Scientist: The target is a bacterial ThiamineS protein: MDVLIPTPLHSYTGSPRVQAHGETLSGLLDDLDRQFPGIRFRIVDEQNRMRPNMRCFVNNAAVFDLGLPLKESDEVVIVQALSGG

The starting nanobody, numbered sequentially along its chain, is: QVQLVESGGGLVQAGDSLTLSCAASGRNLSDYQFGWFRQHPGKEREFVASINFKNGRKYYADSVKGRFTISRDDVKNMVYLQMNSLKPEDTAVYYCAALRLFEEGDGPSFDEYWGQGTQVTVSS

A model of the two together, with the target as the first chain:
Amino acid sequence: MDVLIPTPLHSYTGSPRVQAHGETLSGLLDDLDRQFPGIRFRIVDEQNRMRPNMRCFVNNAAVFDLGLPLKESDEVVIVQALSGG
Amino acid sequence: QVQLVESGGGLVQAGDSLTLSCAASGRNLSDYQFGWFRQHPGKEREFVASINFKNGRKYYADSVKGRFTISRDDVKNMVYLQMNSLKPEDTAVYYCAALRLFEEGDGPSFDEYWGQGTQVTVSS
């Protein structure tokens, strides 16, 4: 599935858009970290809590449950707020 | 740009029901996804329920599935959380939130607004 990567994380991915896979959002983040080591920790902490300035949207819906089931047709957008989040 | 005011909290007994209300005001309310979150004493806020306006789907945390129902009145700009079969572990401050994904400049961005919270206390 297509994943949009926020600008501050382009140092990991080298691209604003990447392909990743997962049956859940947590699995998707694991796949991202396998491709780009270290990126998961920038998005969630060791307790799998979304960092205060990070949000994930699946098909334009904000998601905080990392167990959310995903489909290959889903569009995932990872966003980092610098001021309001 | 968006203001949210929660109401309907209170002290109830285990097994009781409560309905929380969230009054939304502001511009472009149809662009926002609305949801309910809660914060237990000493913990971070956790997701409870949300409603997706594009496909109408409702999402629930596993801990509340079958007991809680989210709904919206688009005419009144109200979002509701019907809480049935309440348990002591549901004791928390409940927050209404509005979130929007949008494009700005070089990529995606988001808006996020929160209400002040309403206390729900469930005694055994």

Colleague: All the structures and changes in binding here are predictions, not measurements.

Scientist: In the binder's CDR3, E103 has no steady contact with the target. Does E103->R improve complementarity at the interface?

Colleague: No, predicted binding is about the same. The arginine hydrogen-bonds to target N60 and forms a salt bridge with E75, but binder P108 loses contact with target L4, which may offset the gain. The starting design remains the baseline.

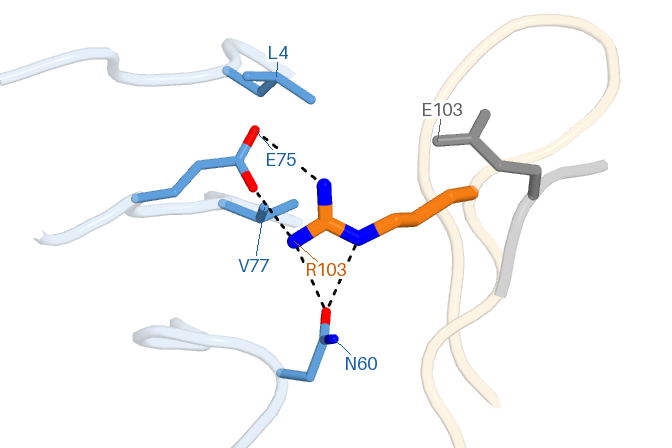
E103->R near target L4, N60, E75 and V77, with the old side chain gray, the new one orange and target residues blue. Throughout, dashed lines are the polar contacts of just the one model drawn; the description keeps to bonds found in a majority of the models.

Scientist: Binder E112, also in CDR3, forms a salt bridge with target R55. Explain what E112->F does to binding.

Colleague: It impairs predicted binding, so E112 stays. The variant has no reliable docked position, but phenylalanine cannot form a salt bridge, and losing that charge pair is the likely cost.

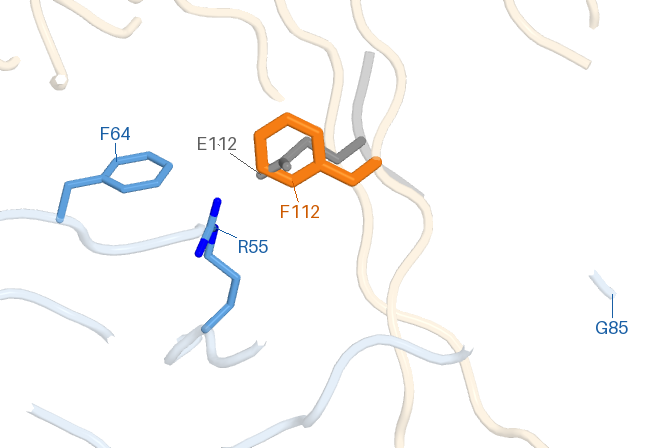
E112->F with target R55, F64 and G85.

Scientist: In CDR2, N52 grazes target N59 and A61. In CDR3, L101 rests on target F57 and V77, and F110 lies against R55, F57, V79 and A81. How do N52->G, L101->I and F110->N together affect the thermodynamic favourability of binding?

Colleague: It is predicted to go down, and the baseline stands. The binder's placement becomes uncertain. I suspect the small, polar asparagine covers that largely hydrophobic patch poorly, though the mutations can't be judged separately.

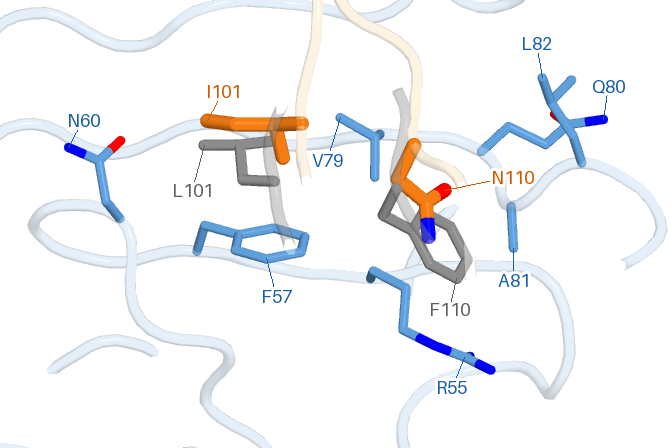
F110->N and L101->I with target R55, F57, N60, V79 and A81.

Scientist: L99 in CDR3 touches target A62 and F64. Would you expect L99->I, combined with L101->I and F110->Y at the sites just described, to destabilise the complex?

Colleague: No, the complex is predicted to be stabilised, and this becomes the baseline. I99 meets target F57 and F64, I101 adds N60 to its neighbours, and Y110 keeps the phenylalanine's contacts. Framework E44 stops packing against target R49. The branched side chains may fit better around F57 while tyrosine preserves the aromatic cover, but no single mutation can take the credit.

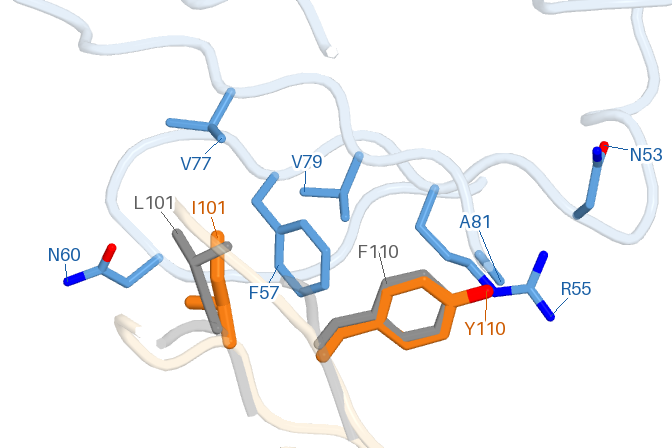
F110->Y and L101->I with target R55, F57, N60, V77, V79 and A81.

Scientist: Binder E103 still has no steady partner. Determine whether E103->R now retains, exceeds or falls short of the baseline's binding.

Colleague: It roughly retains the predicted binding and isn't adopted. This time the arginine only brushes target L4, E75 and V77, probably too lightly to matter.

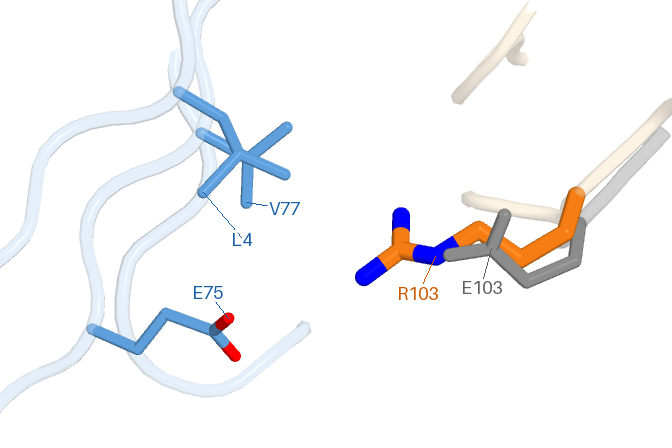
E103->R with target L4, E75 and V77.

Scientist: In CDR3, S109 just reaches target V79, while Y110 covers R55, F57, V79 and A81. If S109->R and Y110->K were adopted, would they be worth keeping?

Colleague: No, predicted binding declines sharply, and no dependable arrangement emerges. The pair removes the aromatic ring and puts positive charges near target R55, so lost packing and repulsion are both plausible causes.

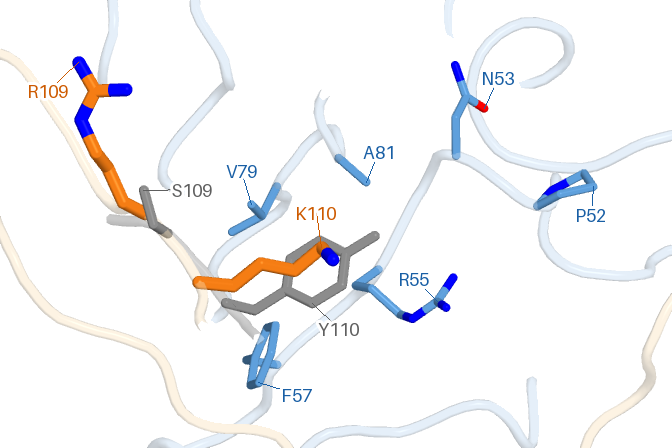
Y110->K and S109->R with target N53, R55, F57, V79 and A81.

Scientist: At those same binder positions, do S109->P and Y110->R improve complementarity?

Colleague: No, predicted binding is much worse, again without a trustworthy structure, so both are dropped. Proline may constrain the loop awkwardly, and arginine brings positive charge toward target R55. Each variant lacking an aromatic at 110 has scored worse, though always with other mutations present.

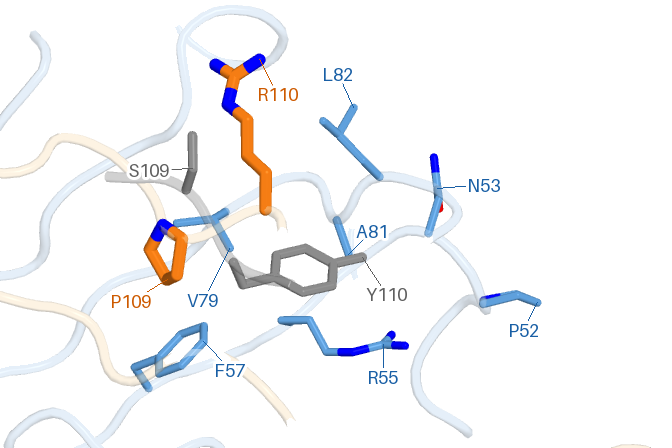
Y110->R and S109->P with target N53, R55, F57, V79 and A81.

Scientist: Binder I99 sits against target F57 and F64. Explain what the reversion I99->L does to binding.

Colleague: It severely impairs predicted binding and leaves the docking uncertain, so isoleucine stays. Isoleucine branches closer to the backbone than leucine, which may suit the space beside those rings. The starting design docked with leucine, however, so the preference may depend on having I101 and Y110 nearby.

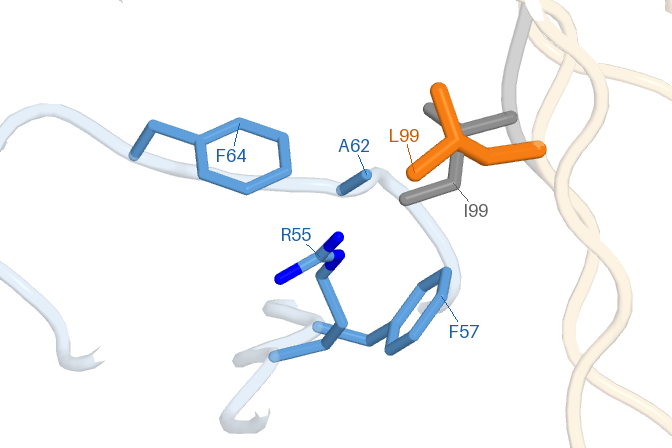
I99->L with target R55, F57, A62 and F64.

Scientist: Binder I101 contacts target F57, N60 and V77, and E112 pairs with R55. How is the favourability of binding affected by I101->T with E112->N?

Colleague: It drops steeply in the prediction, and the baseline is kept. There is no clear binding geometry to inspect. Threonine offers less hydrophobic surface and asparagine has no charge, so either could be responsible.

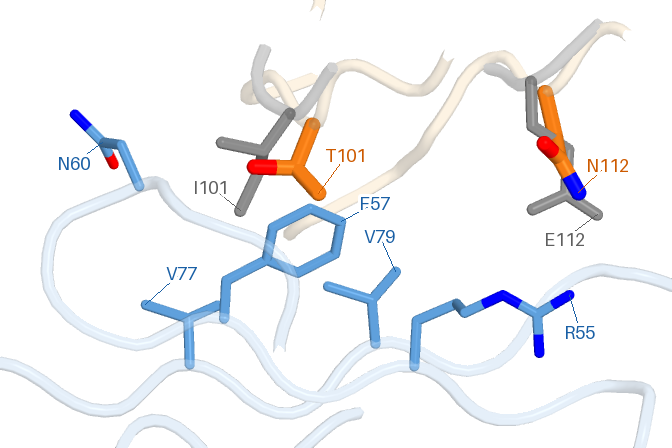
I101->T and E112->N, laid onto the baseline's pose, with target R55, F57, N60, V77 and V79.

Scientist: R100 in CDR3 only skims target F57. Would you expect R100->Y to destabilise the complex?

Colleague: Yes, the complex is predicted to be less stable, so R100 remains. The tyrosine finds no steady contact, and the binder shifts on the target. Arginine might help shape the loop, but its slight target contact doesn't explain the result.

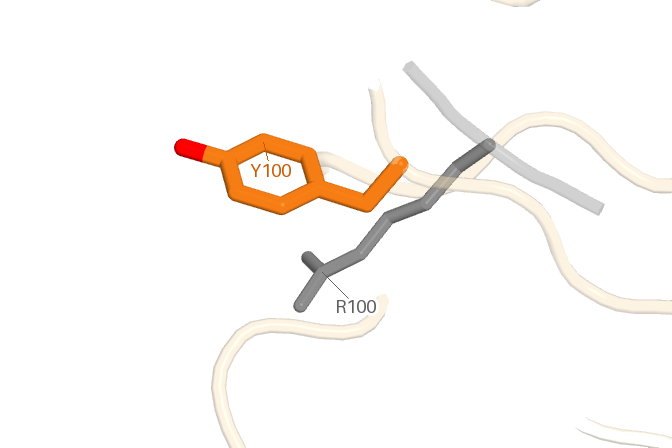
R100->Y, with no target residue close enough to be drawn.

Scientist: Y59 in the binder's CDR2 leans on target L68, and E112 still pairs with R55. Does a variant with Y59->N and E112->Y retain, exceed or fall short of the baseline's binding?

Colleague: It is predicted to fall far short and is set aside. Its position on the target is unresolved. Shrinking Y59 probably sacrifices hydrophobic contact, while tyrosine at 112, like phenylalanine and asparagine, cannot replace the negative charge facing R55.

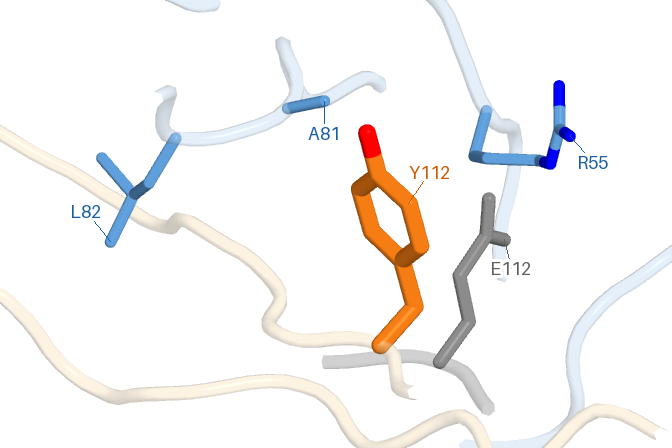
E112->Y with target R55, A81 and L82.

Scientist: Binder N52 lightly touches target A61, and E103 remains unpartnered. Would N52->T together with E103->R be worth keeping?

Colleague: Yes, predicted binding improves, making this the baseline. T52 still only grazes A61, while R103 hydrogen-bonds to target N60 and forms a salt bridge with E75. Since E103->R alone made little difference on the same baseline, the threonine seems to matter, by itself or in combination. Its contacts don't show how.

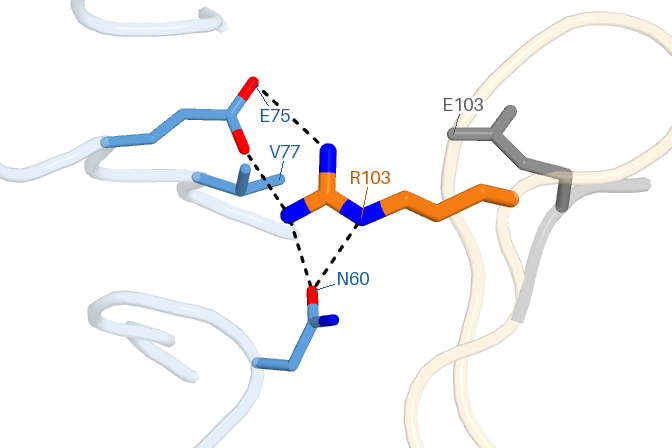
E103->R with target N60, E75 and V77.

Scientist: G107 in CDR3 makes no lasting contact with the target. Does G107->E improve complementarity?

Colleague: Predicted binding does improve, and E107 joins the baseline. Yet the glutamate has no steady target contact in this model either, so a closer fit isn't evident. Replacing a flexible glycine might steady the loop.

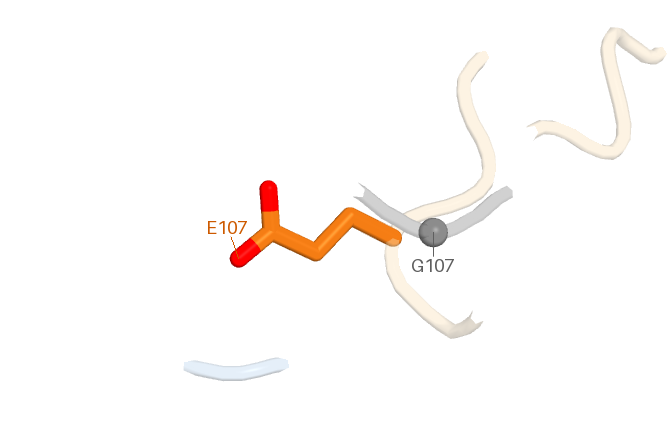
G107->E, with no target residue near enough to be shown.

Scientist: F102, in the same loop, also lacks a steady target contact. Explain what F102->R does to binding.

Colleague: It enhances predicted binding and is carried forward. The arginine gains no stable partner on the target, and binder P108 loses contact with target V79, so the contacts don't account for the gain. A charged residue may simply suit this position better than a hydrophobic ring with no target surface to cover.

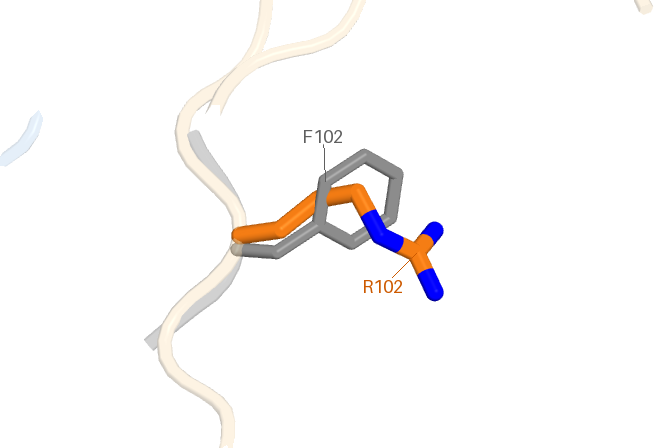
F102->R, with no target residue within drawing distance.

Scientist: In CDR3, I101 meets target F57, N60 and V77, and P108 rests on L4 and V77. R103 bonds with target N60 and E75, though it lies near the positively charged R17. How do I101->T, R103->F and P108->F affect the favourability of binding?

Colleague: It is predicted to fall a long way, so the baseline holds. T101 loses target V77, F103 has no steady contact, and F108 leaves L4 to lie against F57, V77 and V79. Binder E107, which in the current baseline hydrogen-bonds to target T7, loses that bond too. The added ring apparently can't make up for the lost polar bonds and packing, though the blame can't be divided.

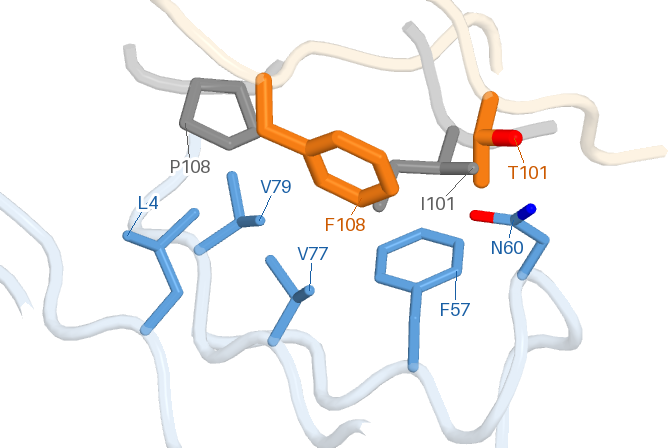
P108->F and I101->T with target L4, F57, N60, V77 and V79.

Scientist: Q33 in CDR1 sits against target A61 and A62 and hydrogen-bonds to the A62 backbone. Binder I99 now contacts target R55, F57 and A62. Would you expect Q33->Y with I99->F to destabilise the complex?

Colleague: Yes, it is predicted to be strongly destabilised, and neither is kept. The docking is unreliable, but two bulky rings could crowd the area around target A62, and tyrosine may be unable to reproduce the glutamine's hydrogen bond.

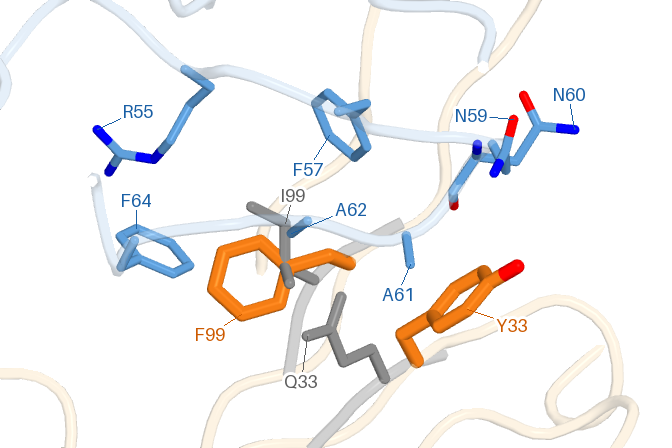
I99->F and Q33->Y with target R55, F57, A61, A62 and F64.

Scientist: E104 in CDR3 has no consistent target contact. Does E104->D retain, exceed or fall short of the baseline's binding?

Colleague: It about retains the predicted binding, so E104 stays. Aspartate keeps the charge and likewise has no steady partner. Binder R103 is no longer close to target R17, while P108 loses L4, small changes that may cancel.

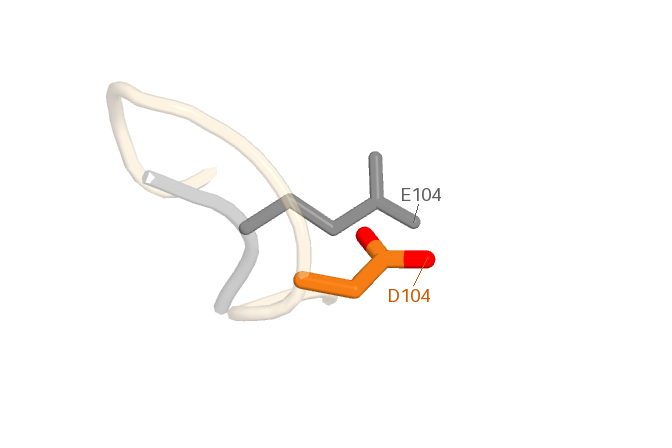
E104->D, with no target residue close enough to appear.

Scientist: Which design comes out best overall?

Colleague: The one carrying N52->T, L99->I, L101->I, F102->R, E103->R, G107->E and F110->Y. It is predicted to bind far better than the starting design, with a confidently modelled interface.

Its sequence is: QVQLVESGGGLVQAGDSLTLSCAASGRNLSDYQFGWFRQHPGKEREFVASITFKNGRKYYADSVKGRFTISRDDVKNMVYLQMNSLKPEDTAVYYCAAIRIRREGDEPSYDEYWGQGTQVTVSS

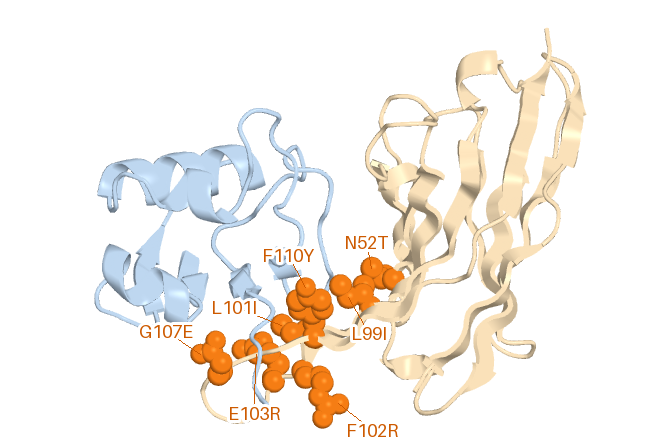
The whole final complex, with the target pale blue, the binder pale orange and side chains that differ from the start as orange spheres.

Scientist: What does this target want from a binder?

Colleague: The predictions favour a CDR3 that covers the strand surface around target F57, V77 and V79. That means isoleucine at binder 99, a branched hydrophobic residue at 101 and an aromatic at 110, with P108 against target L4 and V77. Around this patch they favour polar partners: E112 for target R55, R103 for N60 and E75, and E107 for T7, although R103 helped only alongside T52.

Outside CDR3, binder Q33 bonds to the backbone of target A62, Y59 covers L68, framework F37 and F47 meet F64, and E44 lies against R49. Positions with little direct contact count too, since the predictions prefer arginine at binder 100 and 102.

They argue against removing the negative charge at 112, returning to leucine at 99 in the remodelled loop, or putting tyrosine at 100. On the weaker evidence of combined mutations, they also disfavour positive or small polar residues at 110, threonine at 101, and bulky rings at 33, 99 and 108.